# Editing a nanobody against a SET domain-containing protein

Target, a SET domain-containing protein from Hyphomicrobiales: MLLVDTYLDKSSIQGIGVFARNRIPKGTLIWKLDPRFDRRIPVDTYESQTGPVKSYLDRYSYPDRHDPSYIVFEADDARYMNHDDDPNCDVSSPDETYALRDIAPGEELTCNYNHFFENGFDFLGDRHP

Starting nanobody, numbered sequentially along the chain: QVQLVESGGGSVQAGGSLRLSCAASGKISDFFIMGWFRQAPGKEREGVAALLVITGKTYYADSVKGRFTVSLDNAKNTVYLQMNSLKPEDTALYYCAARPGFGRGRMTESDFNYWGQGTQVTVSA

Modelled complex:
Amino acid sequence: MLLVDTYLDKSSIQGIGVFARNRIPKGTLIWKLDPRFDRRIPVDTYESQTGPVKSYLDRYSYPDRHDPSYIVFEADDARYMNHDDDPNCDVSSPDETYALRDIAPGEELTCNYNHFFENGFDFLGDRHP
Amino acid sequence: QVQLVESGGGSVQAGGSLRLSCAASGKISDFFIMGWFRQAPGKEREGVAALLVITGKTYYADSVKGRFTVSLDNAKNTVYLQMNSLKPEDTALYYCAARPGFGRGRMTESDFNYWGQGTQVTVSA
């Protein structure tokens, strides 16, 4: 769940993005996984979906870094956060997101999606840490 | 729905280069993971490389790191596998594959939904 005031708008990066309403100082806790609202969905349930439901989850969910038998589906506007190679949000932790630098009002919040795949892929012979 | 067609296979001497192409019939979505696989005679099919389309990050099996490069041409809906410094052990039937969505954290070959027919690469000593 997002812990700062944000709004959704058209993104210059892709589709809809998440934007800071107010200044966010470097080091601020921006987002925290909340098991009461954020969903961990079994992979078998996800892979059994079809049509628009599957397409939506394909776009707006990601692998659970704690347990590969689940995907994460965020309950609020955090799911719209776009990728950037030089992000302003730190998602190195699976459970908490911090501001990497001062974020101005009206600036888009971004993260590096590669963190969701940092262990590589089993089909390439990669090993998990 | 996506149909994949590989091309660019052939015979080369060790140390040579080849570029494989994987043409997609539909648009490659930003939320696809693209993969290259190969199967040598008498062996199980193995993963060679992957592309996370939305970030552009590429991943490689240890046996091909530094020699193979994956790229995407969005305008042509085509994924490439550039193979340099080829070795006889690279001889195999090479497959392009794709899956929609980021999927699960421990992805295997069976998680890929779309497959090409394969293209043969033969590397002679």

All structures and outcomes here came from computer prediction, and none was measured in an assay.

## Round 1

Once L to F at position 52, K to G at 57, R to K at 99 and G to L at 101 were introduced, the nanobody became a much weaker predicted binder. In the parent (the best design so far, here the starting one), CDR2 residues L52 and K57 met target F117 and N114, while R99 in CDR3 formed a salt bridge with target E47. The variant could not be placed reliably, so no single edit could be blamed.

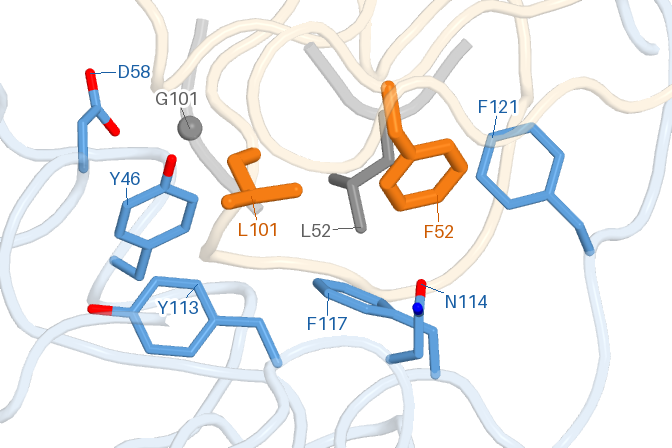
L to F at 52 and G to L at 101 near target Y46, D58 and F117, with old side chains gray, new ones orange and target residues blue. Throughout, dashed lines are the polar contacts of just the one model drawn; the text counts only contacts that most of the models share.

## Round 2

R to D at position 99, applied to the same parent, yielded a far looser predicted binder. The salt bridge to target E47 gave way to a like-charge encounter with target D58. The nanobody shifted, and its F37, G47 and A50 all lost hold of target F123. An acid probably suited this acidic patch poorly.

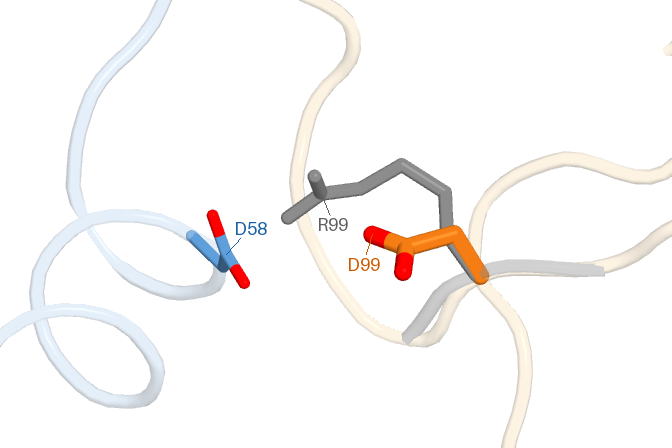
R to D at 99 beside target D58, with the old binder laid onto the new pose.

## Round 3

I to W at position 54 gave a binder predicted to grip the target much less firmly. This CDR2 isoleucine had rested against target Y113. No dependable pose emerged with tryptophan, whose double ring may have been too large for the site.

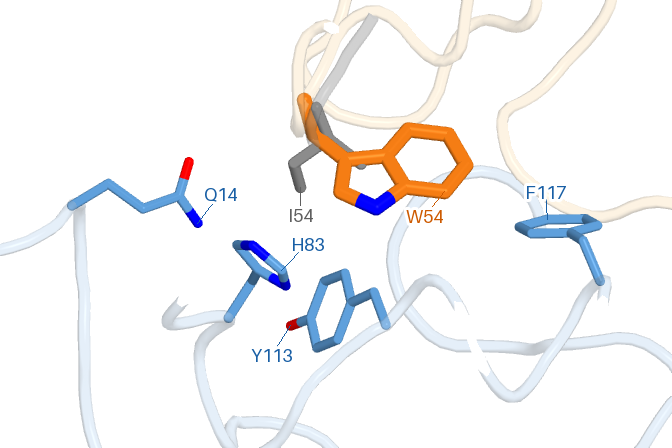
I to W at 54 near target Q14, H83, Y113 and F117.

## Round 4

F to Y at position 31, in CDR1, was a strongly affinity-reducing edit in the prediction. The ring kept its contact with target R59 and also reached Q14, but the pose moved and binder R99 lost its salt bridge to target E47. Accommodating one extra hydroxyl apparently disturbed contacts elsewhere.

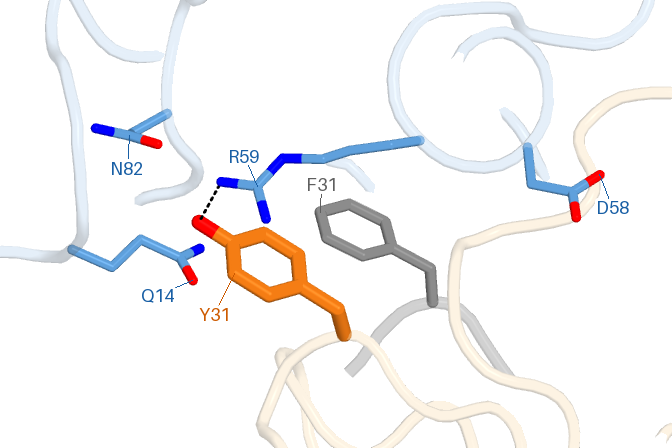
F to Y at 31 among target Q14, D58, R59 and N82.

## Round 5

With F to M at position 102, G to A at 103, R to I at 104 and R to Y at 106, the target was predicted to be held more tightly. All four edits lay in CDR3. M102 kept the contacts with target Y113 and F117. Where glycine had only grazed the surface, A103 nestled against target Y46, S61 and I71, and I104 added target Y46 to the existing V43 contact. Y106 stayed against target P68 but gave up the salt bridge to D122.

Better nonpolar packing plausibly explained the gain, though credit belonged to the group. This variant became the parent.

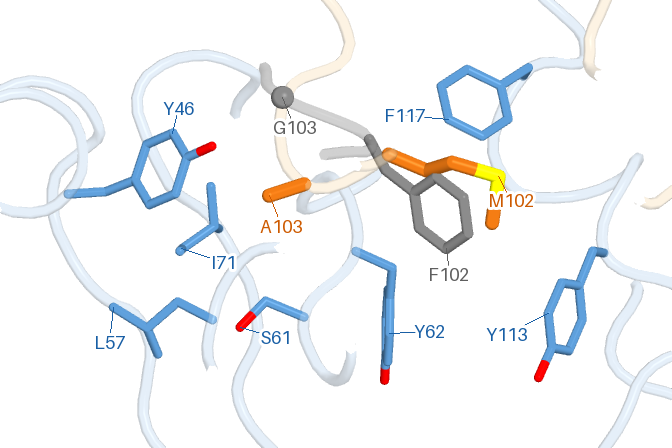
F to M at 102 and G to A at 103 among target Y46, S61, I71, Y113 and F117.

## Round 6

Once A to L at position 103 was introduced, predicted binding became much weaker. Of alanine's three target partners, leucine kept only Y46, and neighboring binder I104 lost target V43. The niche seemed to have room for a methyl group but little more.

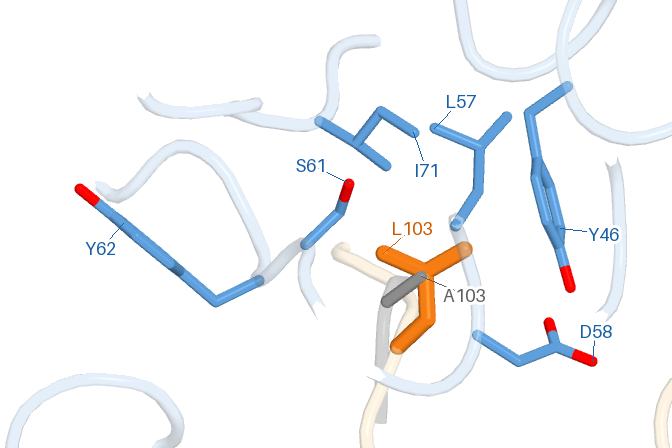
A to L at 103 near target Y46, S61 and I71.

## Round 7

A to Y at position 103 yielded a far looser modelled binder. Tyrosine left alanine's niche and merely brushed target P63 and F117. Binder M102 found new contacts, but binder F31 lost target Q14 and R59. As with leucine, excess bulk was the likely cause.

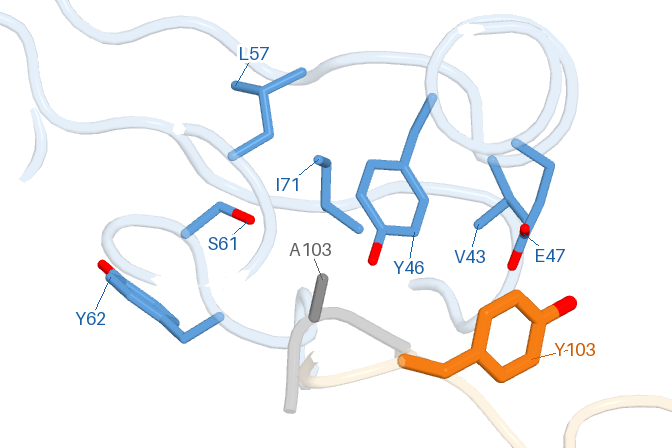
A to Y at 103 near target Y46, S61, Y62 and I71.

## Round 8

F to Y at position 31, T to F at 55, Y to W at 59 and G to L at 105 gave a much less firm predicted grip, with no trustworthy pose. Every edit added bulk. Phenylalanine also could not supply the hydrogen bond from binder T55 to target N114, and Y31 had already fared badly alone, but the individual effects could not be separated.

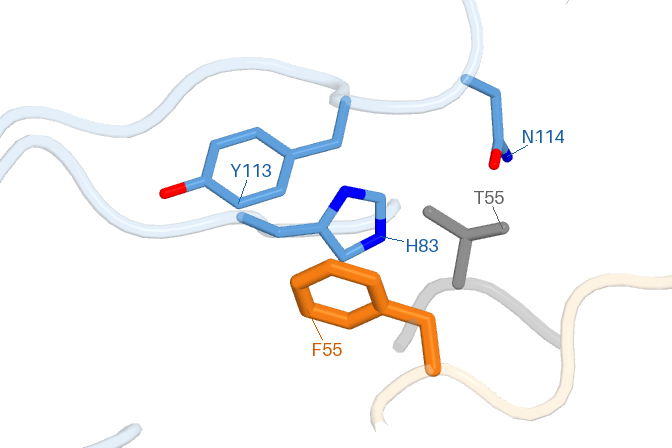
T to F at 55 beside target H83, Y113 and N114.

## Round 9

Y to V at position 59, in CDR2, was predicted to enhance affinity. Tyrosine had lain against target G120 and F121, whereas valine touched F121, D122 and F123. Binder L52 and K57 gained contact with target F121, and K57 also with F117, although a few contacts elsewhere were lost. The smaller side chain probably let CDR2 settle closer to this phenylalanine-rich stretch. The edit was carried forward into a new parent.

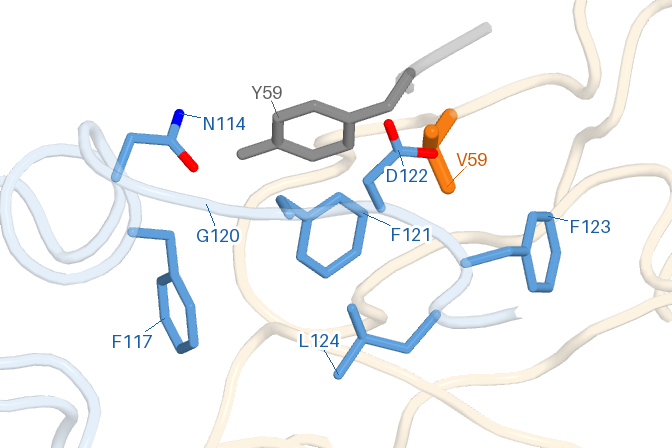
Y to V at 59 near target G120, F121, D122 and F123.

## Round 10

With A to Q at position 50, T to L at 55, K to P at 57 and Y to R at 106, the target was expected to be held far more weakly. The complex could not be modelled with confidence. Glutamine may have crowded target F123, leucine lacked the hydroxyl for bonding to target N114, and proline may have distorted CDR2.

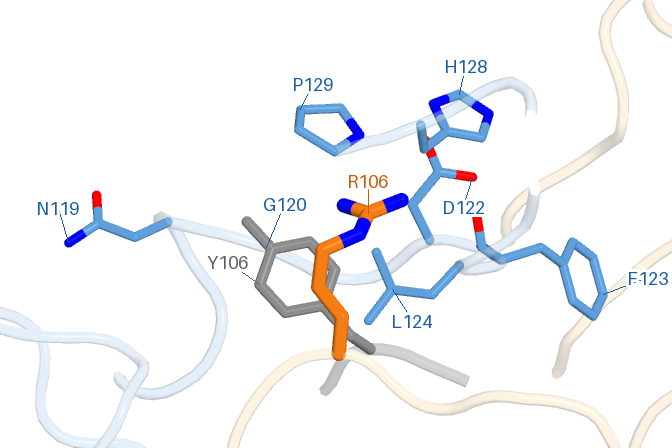
Y to R at 106 near target N119, G120 and D122, with the variant laid onto the earlier design's pose.

## Round 11

Once I to S at position 54, K to R at 57, G to L at 105 and Y to F at 106 were introduced, the nanobody became a much weaker predicted binder. L105 gained several contacts, and R57 hydrogen-bonded to the backbone of target F117. However, S54 no longer reached target H83, F106 lost tyrosine's hydrogen bond to the target N119 backbone, and binder M107 came away from target F123. The new contacts apparently did not repay these losses.

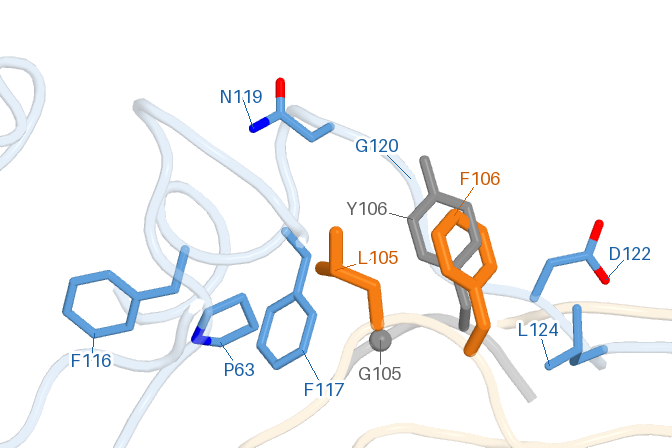
G to L at 105 and Y to F at 106 near target P63, F117, N119, G120 and D122.

## Round 12

I to Y at position 54, T to Y at 55, K to F at 57 and M to Y at 102 yielded a far looser binder in the model, without a credible pose. The original residues had clustered around target H83, Y113, N114 and F117. Four new rings may have overfilled that closely fitted region.

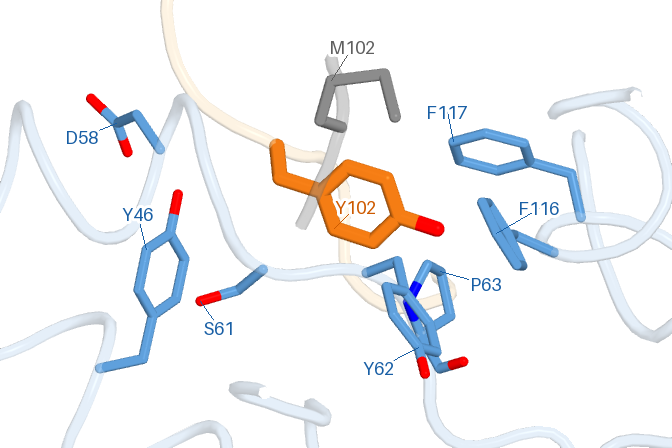
M to Y at 102 near target Y46, Y62 and F117, with the variant laid onto the earlier design's pose.

## Round 13

Y to D at position 106 gave a binder predicted to grip much less firmly. Aspartate formed a salt bridge with target R127 and touched L124, but abandoned P68, G120 and the hydrogen bond to the N119 backbone. Binder F31 and F37 also lost contacts. A short acid seemed a poor substitute for a long hydrogen-bond donor.

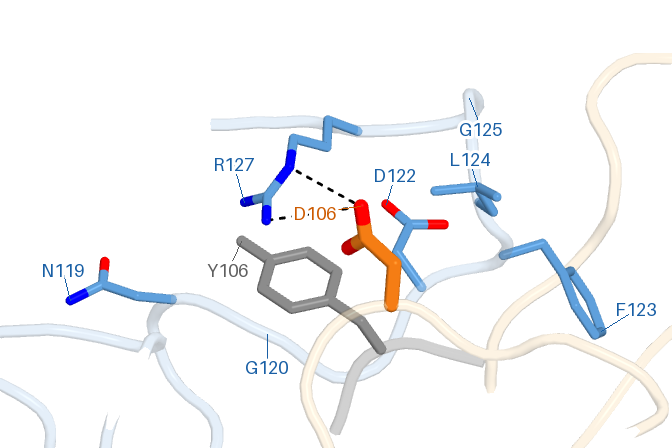
Y to D at 106 near target N119, G120, L124 and R127.

## Round 14

Y to R at position 106, this time alone, was roughly affinity-neutral in the prediction. Arginine kept the hydrogen bond to the target N119 backbone and the G120 contact, trading P68 for L124. Reach and hydrogen bonding thus appeared to matter more than a ring, and the loss in round 10 probably arose from the CDR2 edits. The parent kept its tyrosine.

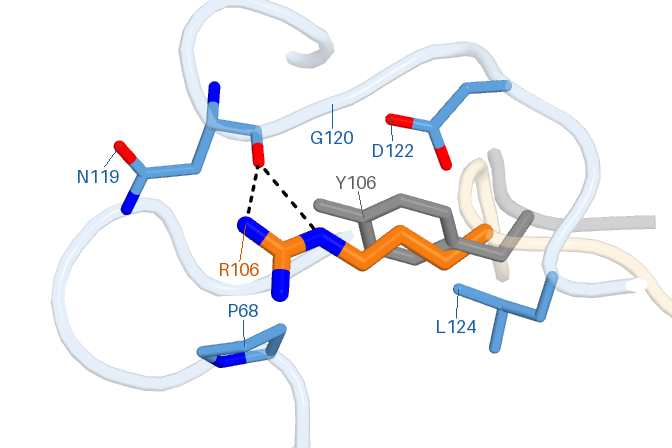
Y to R at 106 among target P68, N119, G120 and L124.

## Round 15

With G to R at position 101, the modelled hold on the target was far weaker, and the binding mode became uncertain. This CDR3 glycine had only skimmed target F117, so lost contacts did not explain the result. The loop may have needed glycine's small size or flexibility, which would also fit the leucine variant in round 1.

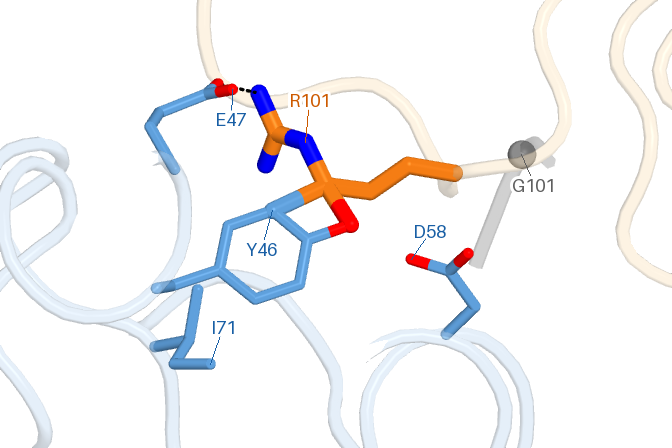
G to R at 101 near target Y46, E47, D58 and I71.

## Round 16

Once F to L at position 31, L to W at 52, T to V at 55 and V to K at 59 were introduced, predicted binding fell sharply. L31 hardly reached target Q14, R59 and Y113, and W52 exchanged target F121 for Y113. V55 kept threonine's packing but not its hydrogen bond to target N114. K59 formed a salt bridge with target D126 while losing D122 and F123, and binder K57 lost its contacts too. Again, new salt bridges did not appear to offset a disrupted fit.

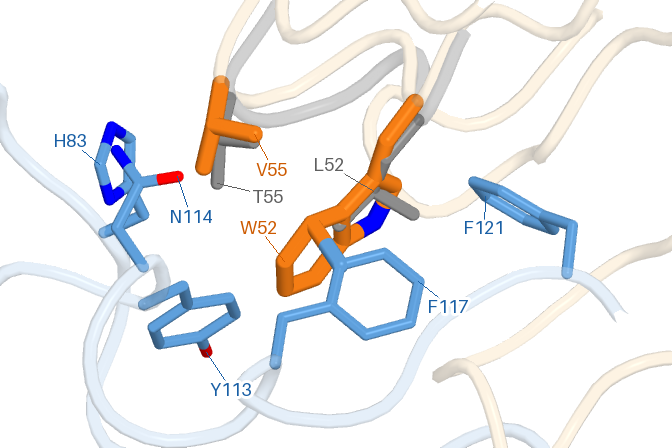
T to V at 55 and L to W at 52 near target H83, Y113, N114, F117 and F121.

## Round 17

M to I at position 107, in CDR3, yielded a far looser predicted binder. Isoleucine kept the backbone hydrogen bonds to target D122 and L124 and still touched F121 and F123. It lost the packing against D122, and binder P100 left target D58, while binder R99 regained its salt bridge to target E47. These modest changes did not explain so large a drop, though methionine's flexible, unbranched chain may have fitted better.

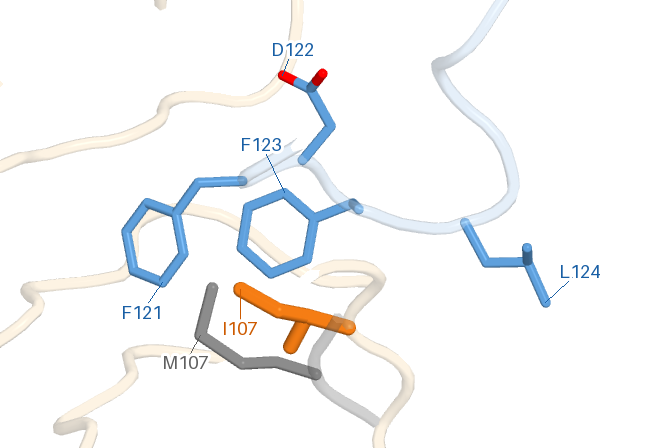
M to I at 107 beside target F121, D122, F123 and L124.

## The final design

The best design was the round 9 variant, which combined V59 with M102, A103, I104 and Y106. It had a confidently modelled interface and was predicted to bind far better than the start.

Final sequence: QVQLVESGGGSVQAGGSLRLSCAASGKISDFFIMGWFRQAPGKEREGVAALLVITGKTVYADSVKGRFTVSLDNAKNTVYLQMNSLKPEDTALYYCAARPGMAIGYMTESDFNYWGQGTQVTVSA

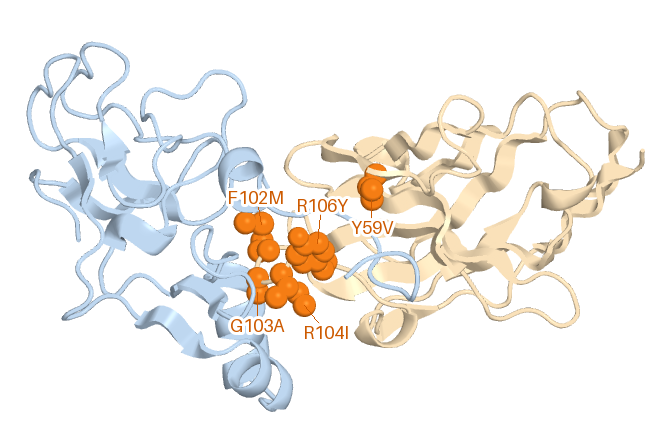
The whole final complex, with the target pale blue, the binder pale orange and side chains that differ from the start as orange spheres.

## What the predictions favored

The predictions favored close, largely nonpolar packing around target Y113, F117, F121 and F123. In the binder's CDR2, that meant compact V59 and aliphatic L52 and I54, with T55 hydrogen-bonding to target N114. In CDR1, F31 did better without an added hydroxyl.

In CDR3, the preferred pattern was glycine at 101, methionine at 102, small alanine at 103 and nonpolar I104, the last two lying against target Y46. Position 106 suited a long donor, tyrosine or arginine, able to reach the target N119 backbone. Position 107 suited methionine, with its backbone bonded to target D122 and L124.

The predictions argued against bulky residues at binder positions 54, 101 and 103, aspartate at 99 or 106, and isoleucine at 107. Every combination that replaced T55 also fared poorly, though that edit was never tested alone. Extra contacts and salt bridges were worth little when the existing fit was disturbed.